# Side-chain swaps in a nanobody against a MazG domain

The target is the NTP pyrophosphohydrolase MazG putative catalytic core domain-containing protein.

Target sequence: MKLDITALQKEVYANKVAHHFNTTDTNFELLLMHGEMTELFHAILNKDQTNVQEEMADVAIYLLGLAEIMHVDLGQAIVDKLAIDEQRVYTADGRKHLKGQE

Starting nanobody, numbered sequentially along its chain: QVQLVESGGGLVQAGGSLRLSCAASGRTSDIGLVGWFRQAQGKEREFVATILWRGDMAYYTNSVKGRFTISRDDATNTVYLQMNSLKPEDTAIYYCAARERGNRRGPGDTEGWAYWGQGTQVTVSS

The two are predicted to dock like this:
């Protein structure tokens, strides 16, 4: 099955509208997302695999919603960043260079 | 259940400072956020600030940014609101409130806050 990130972020936003969740205050969404990341950390530490799955989903859903609120095509942004990172080269001193740009 | 008890209110001159405390007890493991609301006479309760129950990230309404600081002491399950540069407009009953983890309602939506303290009066004289 193929997932469409662009469709998912629109679906997340539509669900927020339908349930009268926060759709405007990006800083508050970031606060809530940080809360879920903390819960994910504790789930991993406690080896609670069911809760790990749920908290990972919660973090992703907040990020998808935030992307729609901020008018970011998250799927395209991920594809673009992966292409850039594939071109990176790390030297022995830890500095980053793009391939072929010495 | 979660019980919240506020303290630290009082009378202060404009430009002064107060520190409010909110001690939480009971089933505190269910808490996601603790925050402060205030209600001036004749007005609706309004959101002031909140902090993650597990974490240091905080969020403020615009009118108090830079003047108020919310913080938490894990050892005592207490949340503080340090209020500096107080103005007569800050005069209100201040309420501590808590909401459960996973709640997705906006910060000012009082229906999203399940637990409330009794309130403490803050009066700022000109």
């Amino acid at each position: 099955m193929k997932l469409d990130i662009t469709a998912l972020q629109k679906e997340v936003y539509a669900n927020k509208v339908a349930h009268h969740f926060n759709t405007t205050d990006t800083n508050f969404e970031l606060l809530l997302m940080h809360g879920e990341m903390t819960e994910l950390f504790h789930a991993i530490l406690n080896k609670d695999q069911t809760n790990v799955q749920e908290e990972m989903a919660d973090v992703a859903i907040y990020l998808l919603g935030l992307a729609e609120i901020m008018h970011v095509d998250l799927g395209q942004a991920i594809v673009d960043k992966l292409a850039i990172d594939e071109q990176r080269v790390y030297t022995a001193d830890g500095r980053k260079h793009l391939k072929g740009q010495e | 259940q979660v019980q919240l008890v506020e303290s630290g209110g009082g009378l202060v001159q404009a430009g002064g400072s107060l520190r409010l405390s909110c001690a939480a007890s009971g089933r505190t493991s269910d808490i996601g956020l603790v925050g402060w609301f205030r209600q001036a006479q004749g007005k609706e309760r309004e959101f002031v600030a909140t902090i993650l129950w597990r974490g240091d990230m905080a969020y403020y309404t615009n009118s108090v940014k830079g003047r108020f600081t919310i913080s938490r002491d894990d050892a005592t399950n207490t949340v503080y609101l340090q209020m500096n540069s107080l103005k007569p407009e800050d005069t209100a009953i201040y309420y501590c409130a808590a909401r459960e983890r996973g709640n997705r309602r906006g910060p000012g939506d009082t229906e999203g806050w399940a637990y409330w303290g009794q309130g403490t009066q803050v009066t700022v004289s000109s």

All structures and binding effects described here are computed predictions, not measurements.

## 1. Positions 100 and 111

The first design changes the nanobody's glutamate 100 to leucine and glutamate 111 to leucine. Neither CDR3 residue has a lasting contact with the target. The modelled interaction gets stronger, and both swaps are carried forward. The leucines make no steady contact either, so any effect is probably indirect, perhaps from removing negative charge near an acidic target surface.

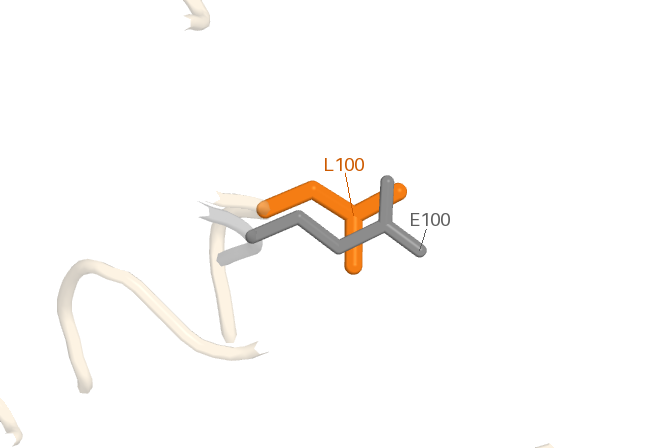
Glutamate 100 to leucine, with no target residue near enough to draw; close-ups show old side chains in gray, new ones in orange and target residues in blue. Throughout, dashed lines are the polar contacts of just the one model drawn; the text counts only contacts that most of the models share.

## 2. Position 107

Swapping proline 107 to alanine alters a CDR3 residue that rests on the target's Phe28. Predicted binding is about level with the best design so far, and proline stays. Alanine also meets Phe28, suggesting that a small nonpolar side chain suffices.

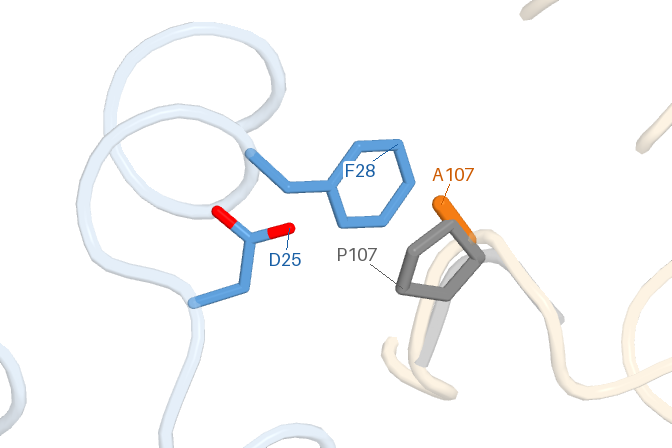
Proline 107 to alanine, beside target Asp25 and Phe28.

## 3. Position 52

In CDR2, leucine 52 to glycine removes a side chain lying against the target's Leu31, His34 and Gly35. This design is a poorer predicted binder and is dropped. Glycine only grazes Leu31, probably leaving unfilled the space that leucine occupies against the helix.

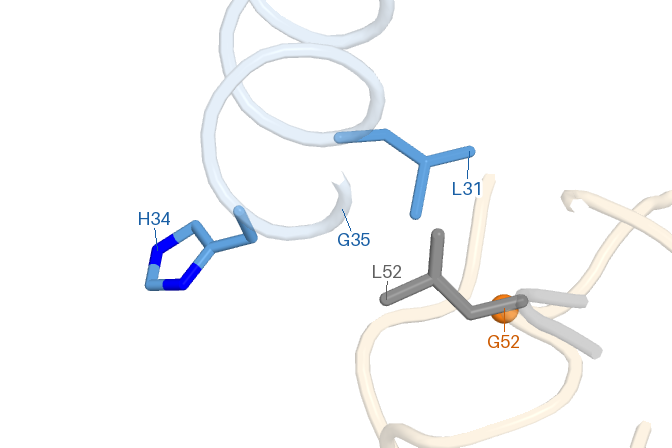
Leucine 52 to glycine, with target Leu31, His34 and Gly35.

## 4. Positions 58, 59 and 105

This design combines alanine 58 to methionine, tyrosine 59 to valine and arginine 105 to phenylalanine. Tyr59 hydrogen-bonds to the target's Asp25 and lies against Asp25, Asn27 and Phe28. Ala58 brushes target Leu31, and Arg105 skims target residues His19 to Asn22 and Phe28.

The modelled interaction gets much weaker, and no swap is kept. Met58 remains peripheral, Val59 meets target Asn27 and Leu31, and Phe105 leans on Phe21. Although the nanobody's Thr50 now reaches Phe28, losing the tyrosine's ring and hydrogen bond is a plausible cause.

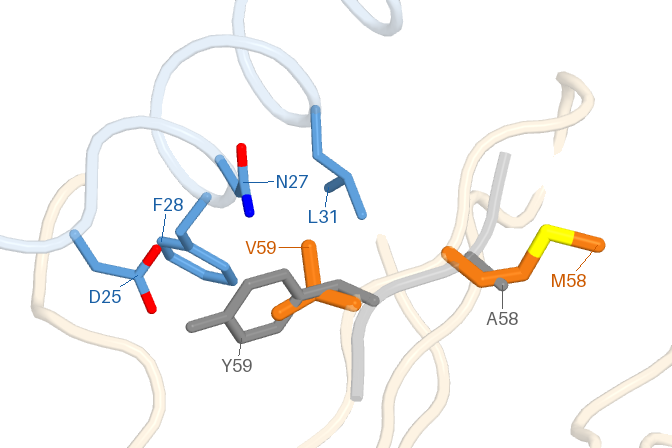
Tyrosine 59 to valine and alanine 58 to methionine, near target Asp25, Asn27, Phe28 and Leu31.

## 5. Positions 54 and 105

Here arginine 54 to leucine accompanies arginine 105 to glutamate. Arg54, in CDR2, forms a salt bridge with the target's Glu39 and both hydrogen-bonds to and rests on His42; Arg105 touches the target only lightly. The result, a far poorer predicted binder, is discarded. No reliable binding position emerges, so new contacts cannot be read. Losing the salt bridge and adding negative charge may both contribute.

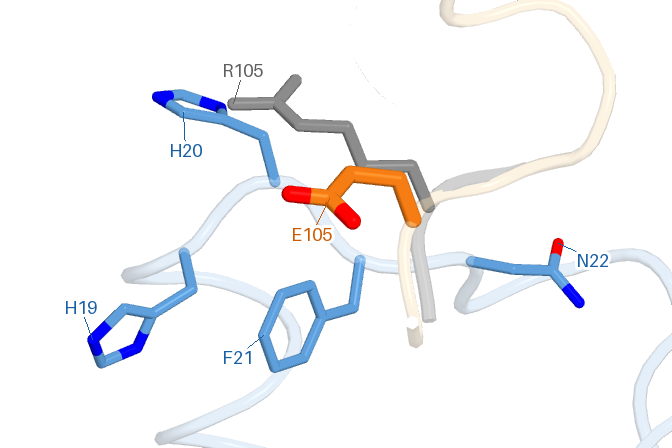
Arginine 105 to glutamate, beside target His19, His20, Phe21 and Asn22.

## 6. Positions 54 and 105 with aromatic residues

The swaps are arginine 54 to tyrosine and arginine 105 to phenylalanine, at the partner of target Glu39 and His42 and its lightly engaged CDR3 counterpart. Against the best design so far, the modelled interaction is weaker, so both arginines stay. Phe105 settles on target Phe21, while Tyr54 merely brushes Thr38. The new packing apparently cannot replace the lost charge pairing.

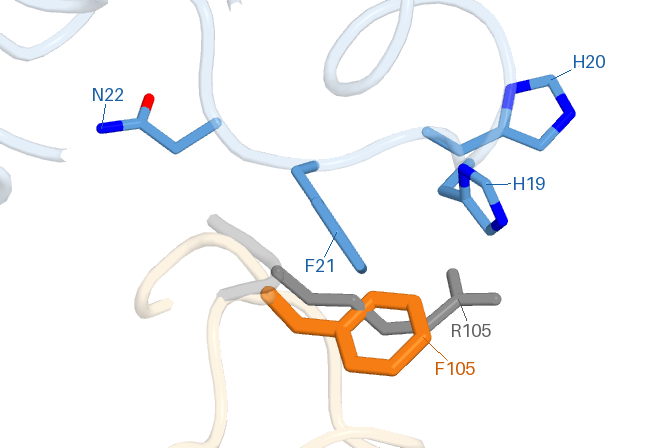
Arginine 105 to phenylalanine, beside target His19, His20, Phe21 and Asn22.

## 7. Positions 29, 54 and 57

This design makes serine 29 to aspartate, arginine 54 to tyrosine and methionine 57 to phenylalanine. Ser29, in CDR1, has no regular partner, Arg54 holds target Glu39 and His42, and Met57 rests on His34. It is a poorer predicted binder and is set aside. Asp29 stays unengaged and Phe57 keeps the His34 contact, but Tyr54 again only grazes target Thr38, making it the likeliest cause.

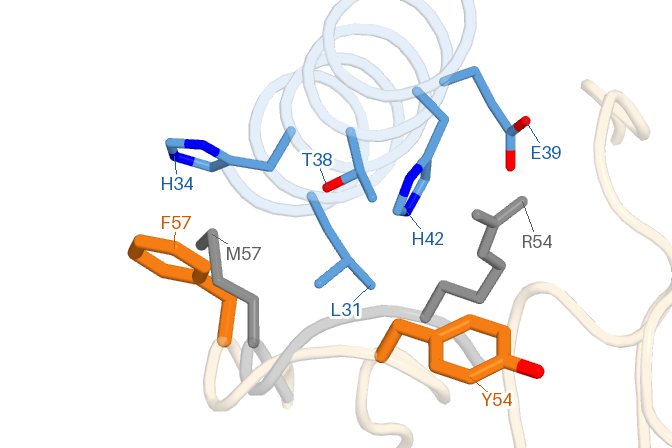
Arginine 54 to tyrosine and methionine 57 to phenylalanine, with target Leu31, His34, Thr38, Glu39 and His42.

## 8. Position 59

Tyrosine 59 to tryptophan enlarges the ring that lies on the target's Asp25, Asn27 and Phe28 and hydrogen-bonds to Asp25. The modelled interaction gets weaker, and tyrosine remains. Tryptophan keeps the same partners, including the hydrogen bond, so the contacts do not explain the decline.

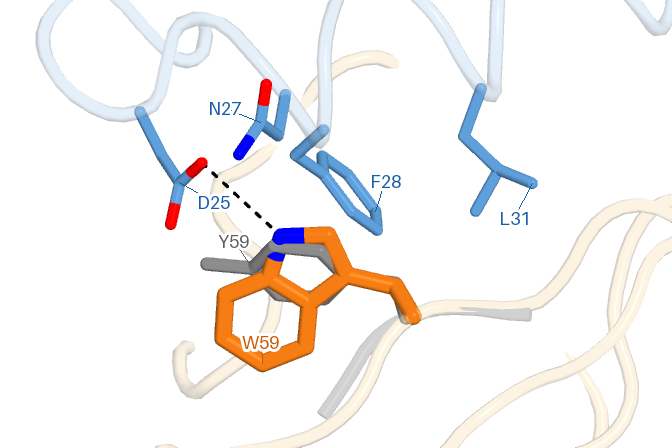
Tyrosine 59 to tryptophan, with target Asp25, Asn27, Phe28 and Leu31.

## 9. Positions 52 and 103

Leucine 52 to alanine is paired with asparagine 103 to histidine. Leu52 covers the target's Leu31, His34 and Gly35, whereas Asn103, in CDR3, scarcely reaches Leu32 and Tyr62. Predicted binding is much poorer, and the pair is dropped. The model finds no dependable arrangement of the complex. Shortening Leu52 probably contributes, as in design 3, but His103 may add to the loss.

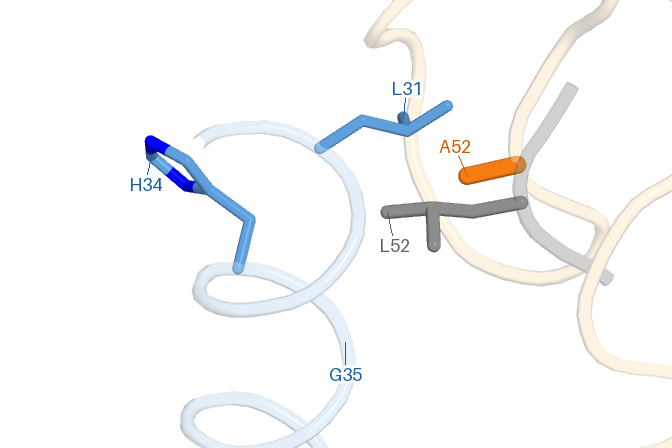
Leucine 52 to alanine, with target Leu31, His34 and Gly35.

## 10. Position 104

The swap is arginine 104 to glutamine, in CDR3. Arg104 lies against the target's Phe21 and Tyr62, and its backbone hydrogen-bonds to that of Asn22. This design is a better predicted binder and becomes the best design so far. Gln104 preserves those contacts and adds a hydrogen bond to target Lys16. A neutral amide probably suits this spot because it can accept a bond from lysine, whose charge would repel arginine.

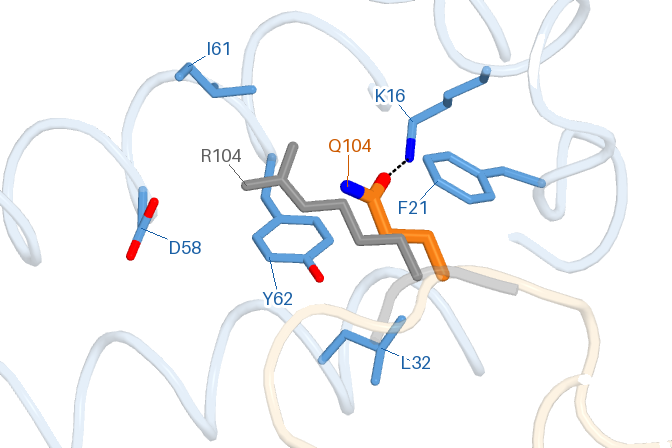
Arginine 104 to glutamine, among target Lys16, Phe21, Leu32, Asp58, Ile61 and Tyr62.

## 11. Position 57

Methionine 57 to serine shortens a CDR2 side chain resting on the target's Leu31 and His34. The modelled interaction is essentially unchanged, and methionine is retained. Serine loses Leu31 but still touches His34 and hydrogen-bonds to it, which may offset the lost nonpolar contact.

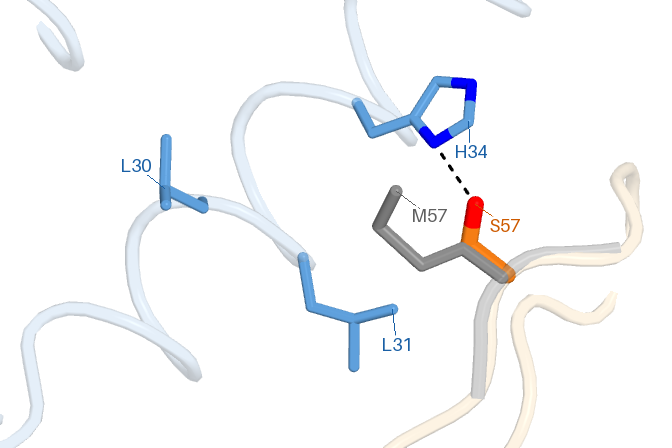
Methionine 57 to serine, near target Leu30, Leu31 and His34.

## 12. Positions 59 and 99

Tyrosine 59 to tryptophan returns with arginine 99 to aspartate. Both original residues lie against the target's Phe28, and Tyr59 also engages Asp25 and Asn27. The modelled interaction gets far weaker, so neither is adopted. Trp59 still touches Asp25 and Asn27 but loses Phe28 and the hydrogen bond, while Asp99 holds no steady contact. Tryptophan alone costs less in design 8, suggesting that the short, acidic residue at 99 adds to the damage.

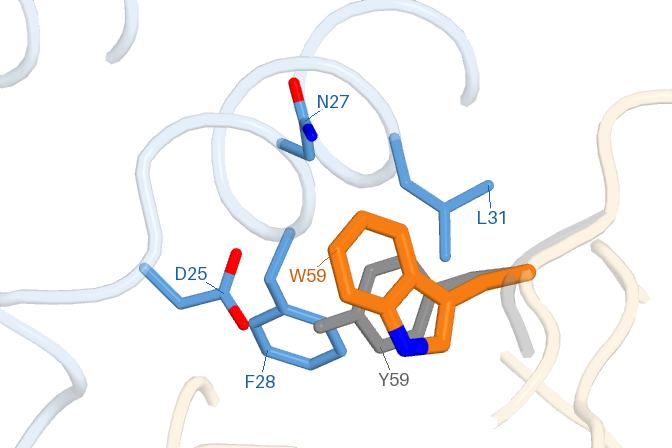
Tyrosine 59 to tryptophan, with target Asp25, Asn27, Phe28 and Leu31.

## 13. Position 101

Arginine 101 to lysine alters a CDR3 residue that, in the best design so far, forms salt bridges with the target's Glu36 and Glu55 and rests on Glu39. Predicted binding hardly moves, and arginine stays. Lysine pairs with Glu39 instead, so this acidic cluster appears to accept either positive side chain.

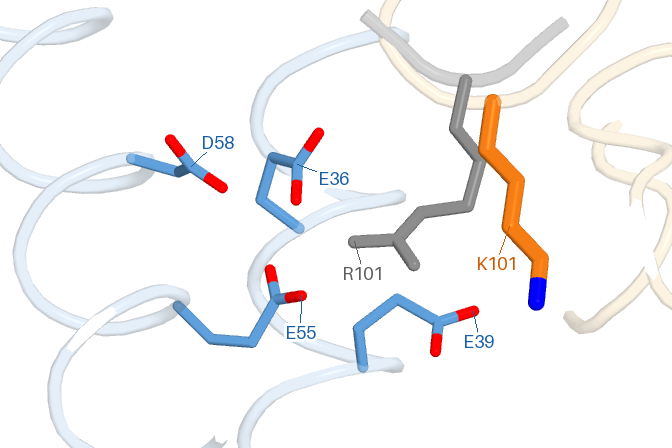
Arginine 101 to lysine, facing target Glu36, Glu39, Glu55 and Asp58.

## 14. Positions 57, 101 and 107

The swaps are methionine 57 to leucine, arginine 101 to proline and proline 107 to leucine. On the target, Met57 meets Leu31 and His34, Arg101 the glutamate cluster, and Pro107 Phe28. This far poorer predicted binder is not kept. Its placement is too uncertain to assign contacts. Pro101 is a reasonable suspect, since it removes the charge and constrains the loop, but its effect is not isolated.

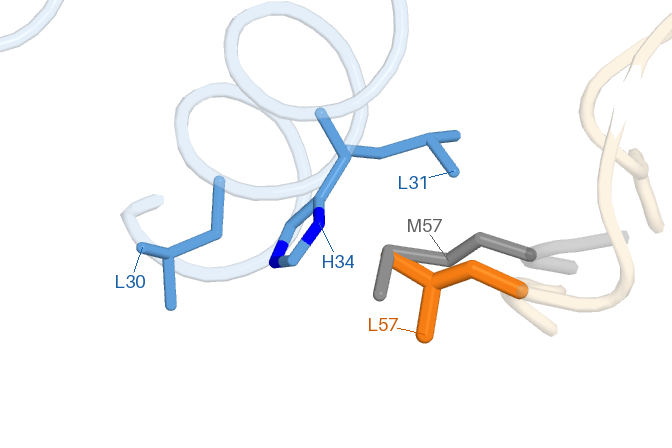
Methionine 57 to leucine, near target Leu30, Leu31 and His34.

## 15. Positions 58, 99 and 102

This design joins alanine 58 to threonine, arginine 99 to lysine and glycine 102 to leucine. Ala58 brushes the target's Leu31, Arg99 rests on Phe28, and Gly102, in CDR3, just reaches Glu36.

The modelled interaction gets stronger, and all three swaps enter the best design so far. Thr58 and Lys99 keep their predecessors' contacts, while Leu102 lies against target Glu36 and Asp58. Filling space beside these acidic side chains may explain the gain, although no swap is tested alone.

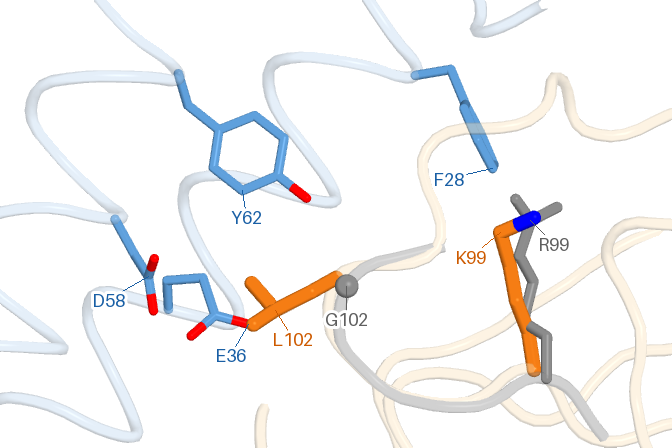
Glycine 102 to leucine and arginine 99 to lysine, with target Phe28, Glu36, Asp58 and Tyr62.

## 16. Positions 52, 54 and 59

CDR2 receives leucine 52 to asparagine, arginine 54 to methionine and tyrosine 59 to leucine. The old residues engage, respectively, the target helix around His34, Glu39 and His42, and the Asp25 to Phe28 patch. The outcome is a much poorer predicted binder, which is discarded. Asn52 hydrogen-bonds to target His34, Met54 grazes Thr38, and Leu59 retains only Phe28. The nanobody's Gln104 gains target Leu32, apparently too little to offset the lost packing and polar bonds.

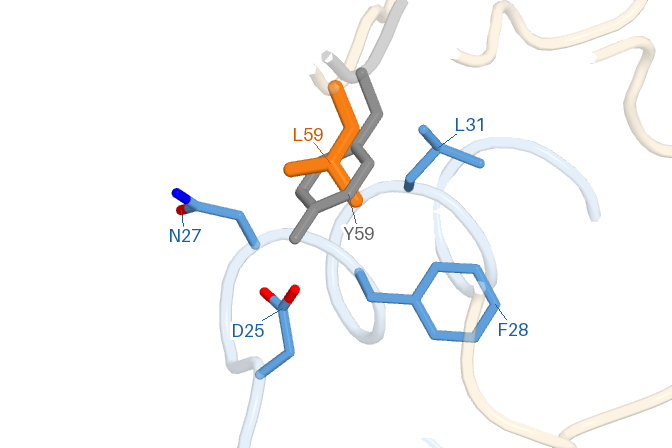
Tyrosine 59 to leucine, with target Asp25, Asn27, Phe28 and Leu31.

## 17. Positions 54 and 101

Arginine 54 to leucine and arginine 101 to tyrosine replace the residues that form salt bridges with target Glu39 and with Glu36 and Glu55, respectively. The modelled interaction gets much weaker, and the arginines remain. Leu54 skims target Thr38, Glu39 and His42, and Tyr101 finds no lasting partner. Elsewhere, the nanobody's Leu102 trades target Asp58 for Leu32 and Gly35, its Leu33 loses Leu32, and its Lys99 loses Phe28. Removing both charges seems to unsettle the wider interface.

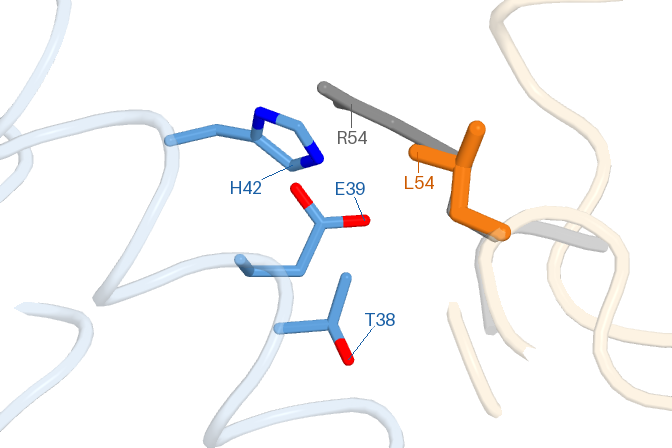
Arginine 54 to leucine, beside target Thr38, Glu39 and His42.

## 18. Positions 52, 101 and 103

This design carries leucine 52 to serine, arginine 101 to asparagine and asparagine 103 to leucine. On the target, Leu52 covers Leu31, His34 and Gly35, Arg101 pairs with glutamates, and Asn103 brushes Leu32. It is a far poorer predicted binder and is dropped. No trustworthy complex is obtained, plausibly because nonpolar packing and charge pairing are removed together.

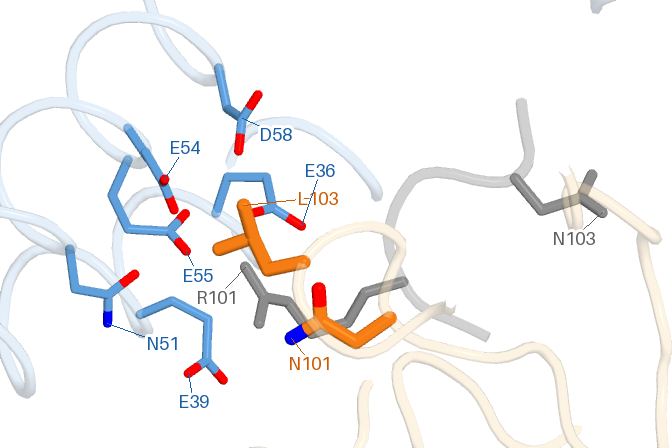
Arginine 101 to asparagine and asparagine 103 to leucine, overlaid on the earlier design's pose near target Glu36, Glu39, Asn51, Glu54, Glu55 and Asp58.

## 19. Positions 52, 54 and 106

The swaps are leucine 52 to isoleucine, arginine 54 to glycine and glycine 106 to leucine. Leu52 lies on the target helix, Arg54 holds Glu39 and His42, and Gly106, in CDR3, lightly touches Asn22 and Phe28.

The modelled interaction is weaker, and no swap is kept. Ile52 preserves leucine's contacts, Leu106 rests on target Asn22, and Gly54 only grazes Thr38. The nanobody's Arg101 picks up a salt bridge to Glu39 and its Gln104 reaches Leu32, but these probably do not make up for losing Arg54.

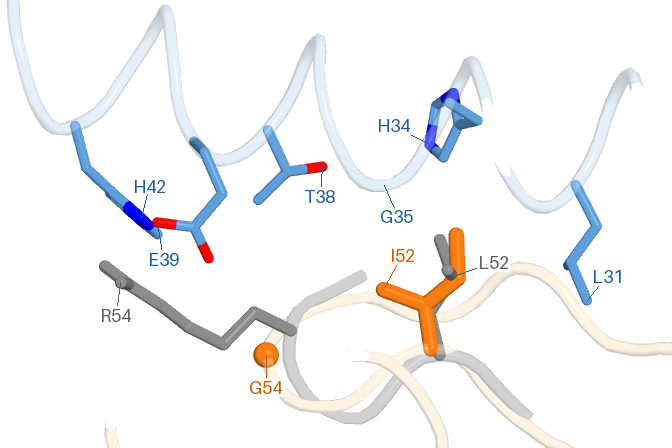
Leucine 52 to isoleucine and arginine 54 to glycine, with target Leu31, His34, Gly35, Thr38, Glu39 and His42.

## The best design and what the target favors

Design 15 is the best overall, a far better predicted binder than the starting nanobody, with a confidently modelled interface. It carries Thr58, Lys99, Leu100, Leu102, Gln104 and Leu111.

Final sequence: QVQLVESGGGLVQAGGSLRLSCAASGRTSDIGLVGWFRQAQGKEREFVATILWRGDMTYYTNSVKGRFTISRDDATNTVYLQMNSLKPEDTAIYYCAAKLRLNQRGPGDTLGWAYWGQGTQVTVSS

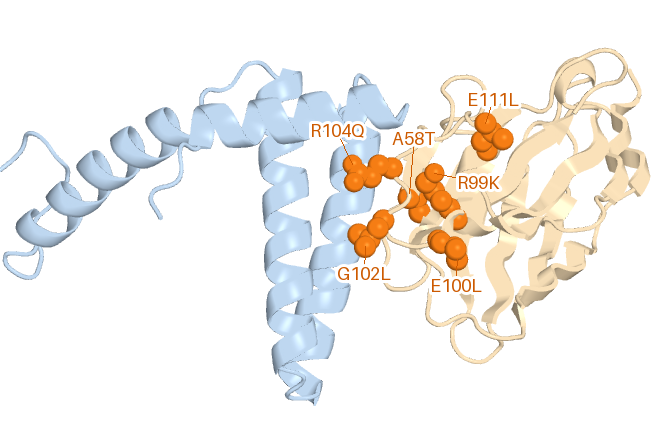
The final complex, with the target in pale blue, the nanobody in pale orange and the changed side chains as orange spheres.

The predictions favor positive side chains facing the target's glutamates: Arg54 for Glu39 and His42, and arginine or lysine at 101 for the Glu36, Glu39 and Glu55 cluster. Every design lacking either charge is a poorer predicted binder, though each also carries other swaps.

They also favor covering the target's Phe28, Leu31, His34 and Gly35. The nanobody's Leu33 and Leu52 supply nonpolar bulk, Tyr59 adds a ring and a hydrogen bond to target Asp25, and Lys99 and Pro107 rest on Phe28. Serine is tolerated at 57 and alanine at 107. At 104, neutral glutamine is preferred to arginine beside target Lys16, Phe21 and Tyr62. Leucines at 100, 102 and 111 are supported only as parts of combined swaps.

The changes to avoid, on these predictions, are shrinking Leu52, replacing Tyr59 even with tryptophan, removing the positive charge at 54 or 101, and probably placing an acidic residue at 99.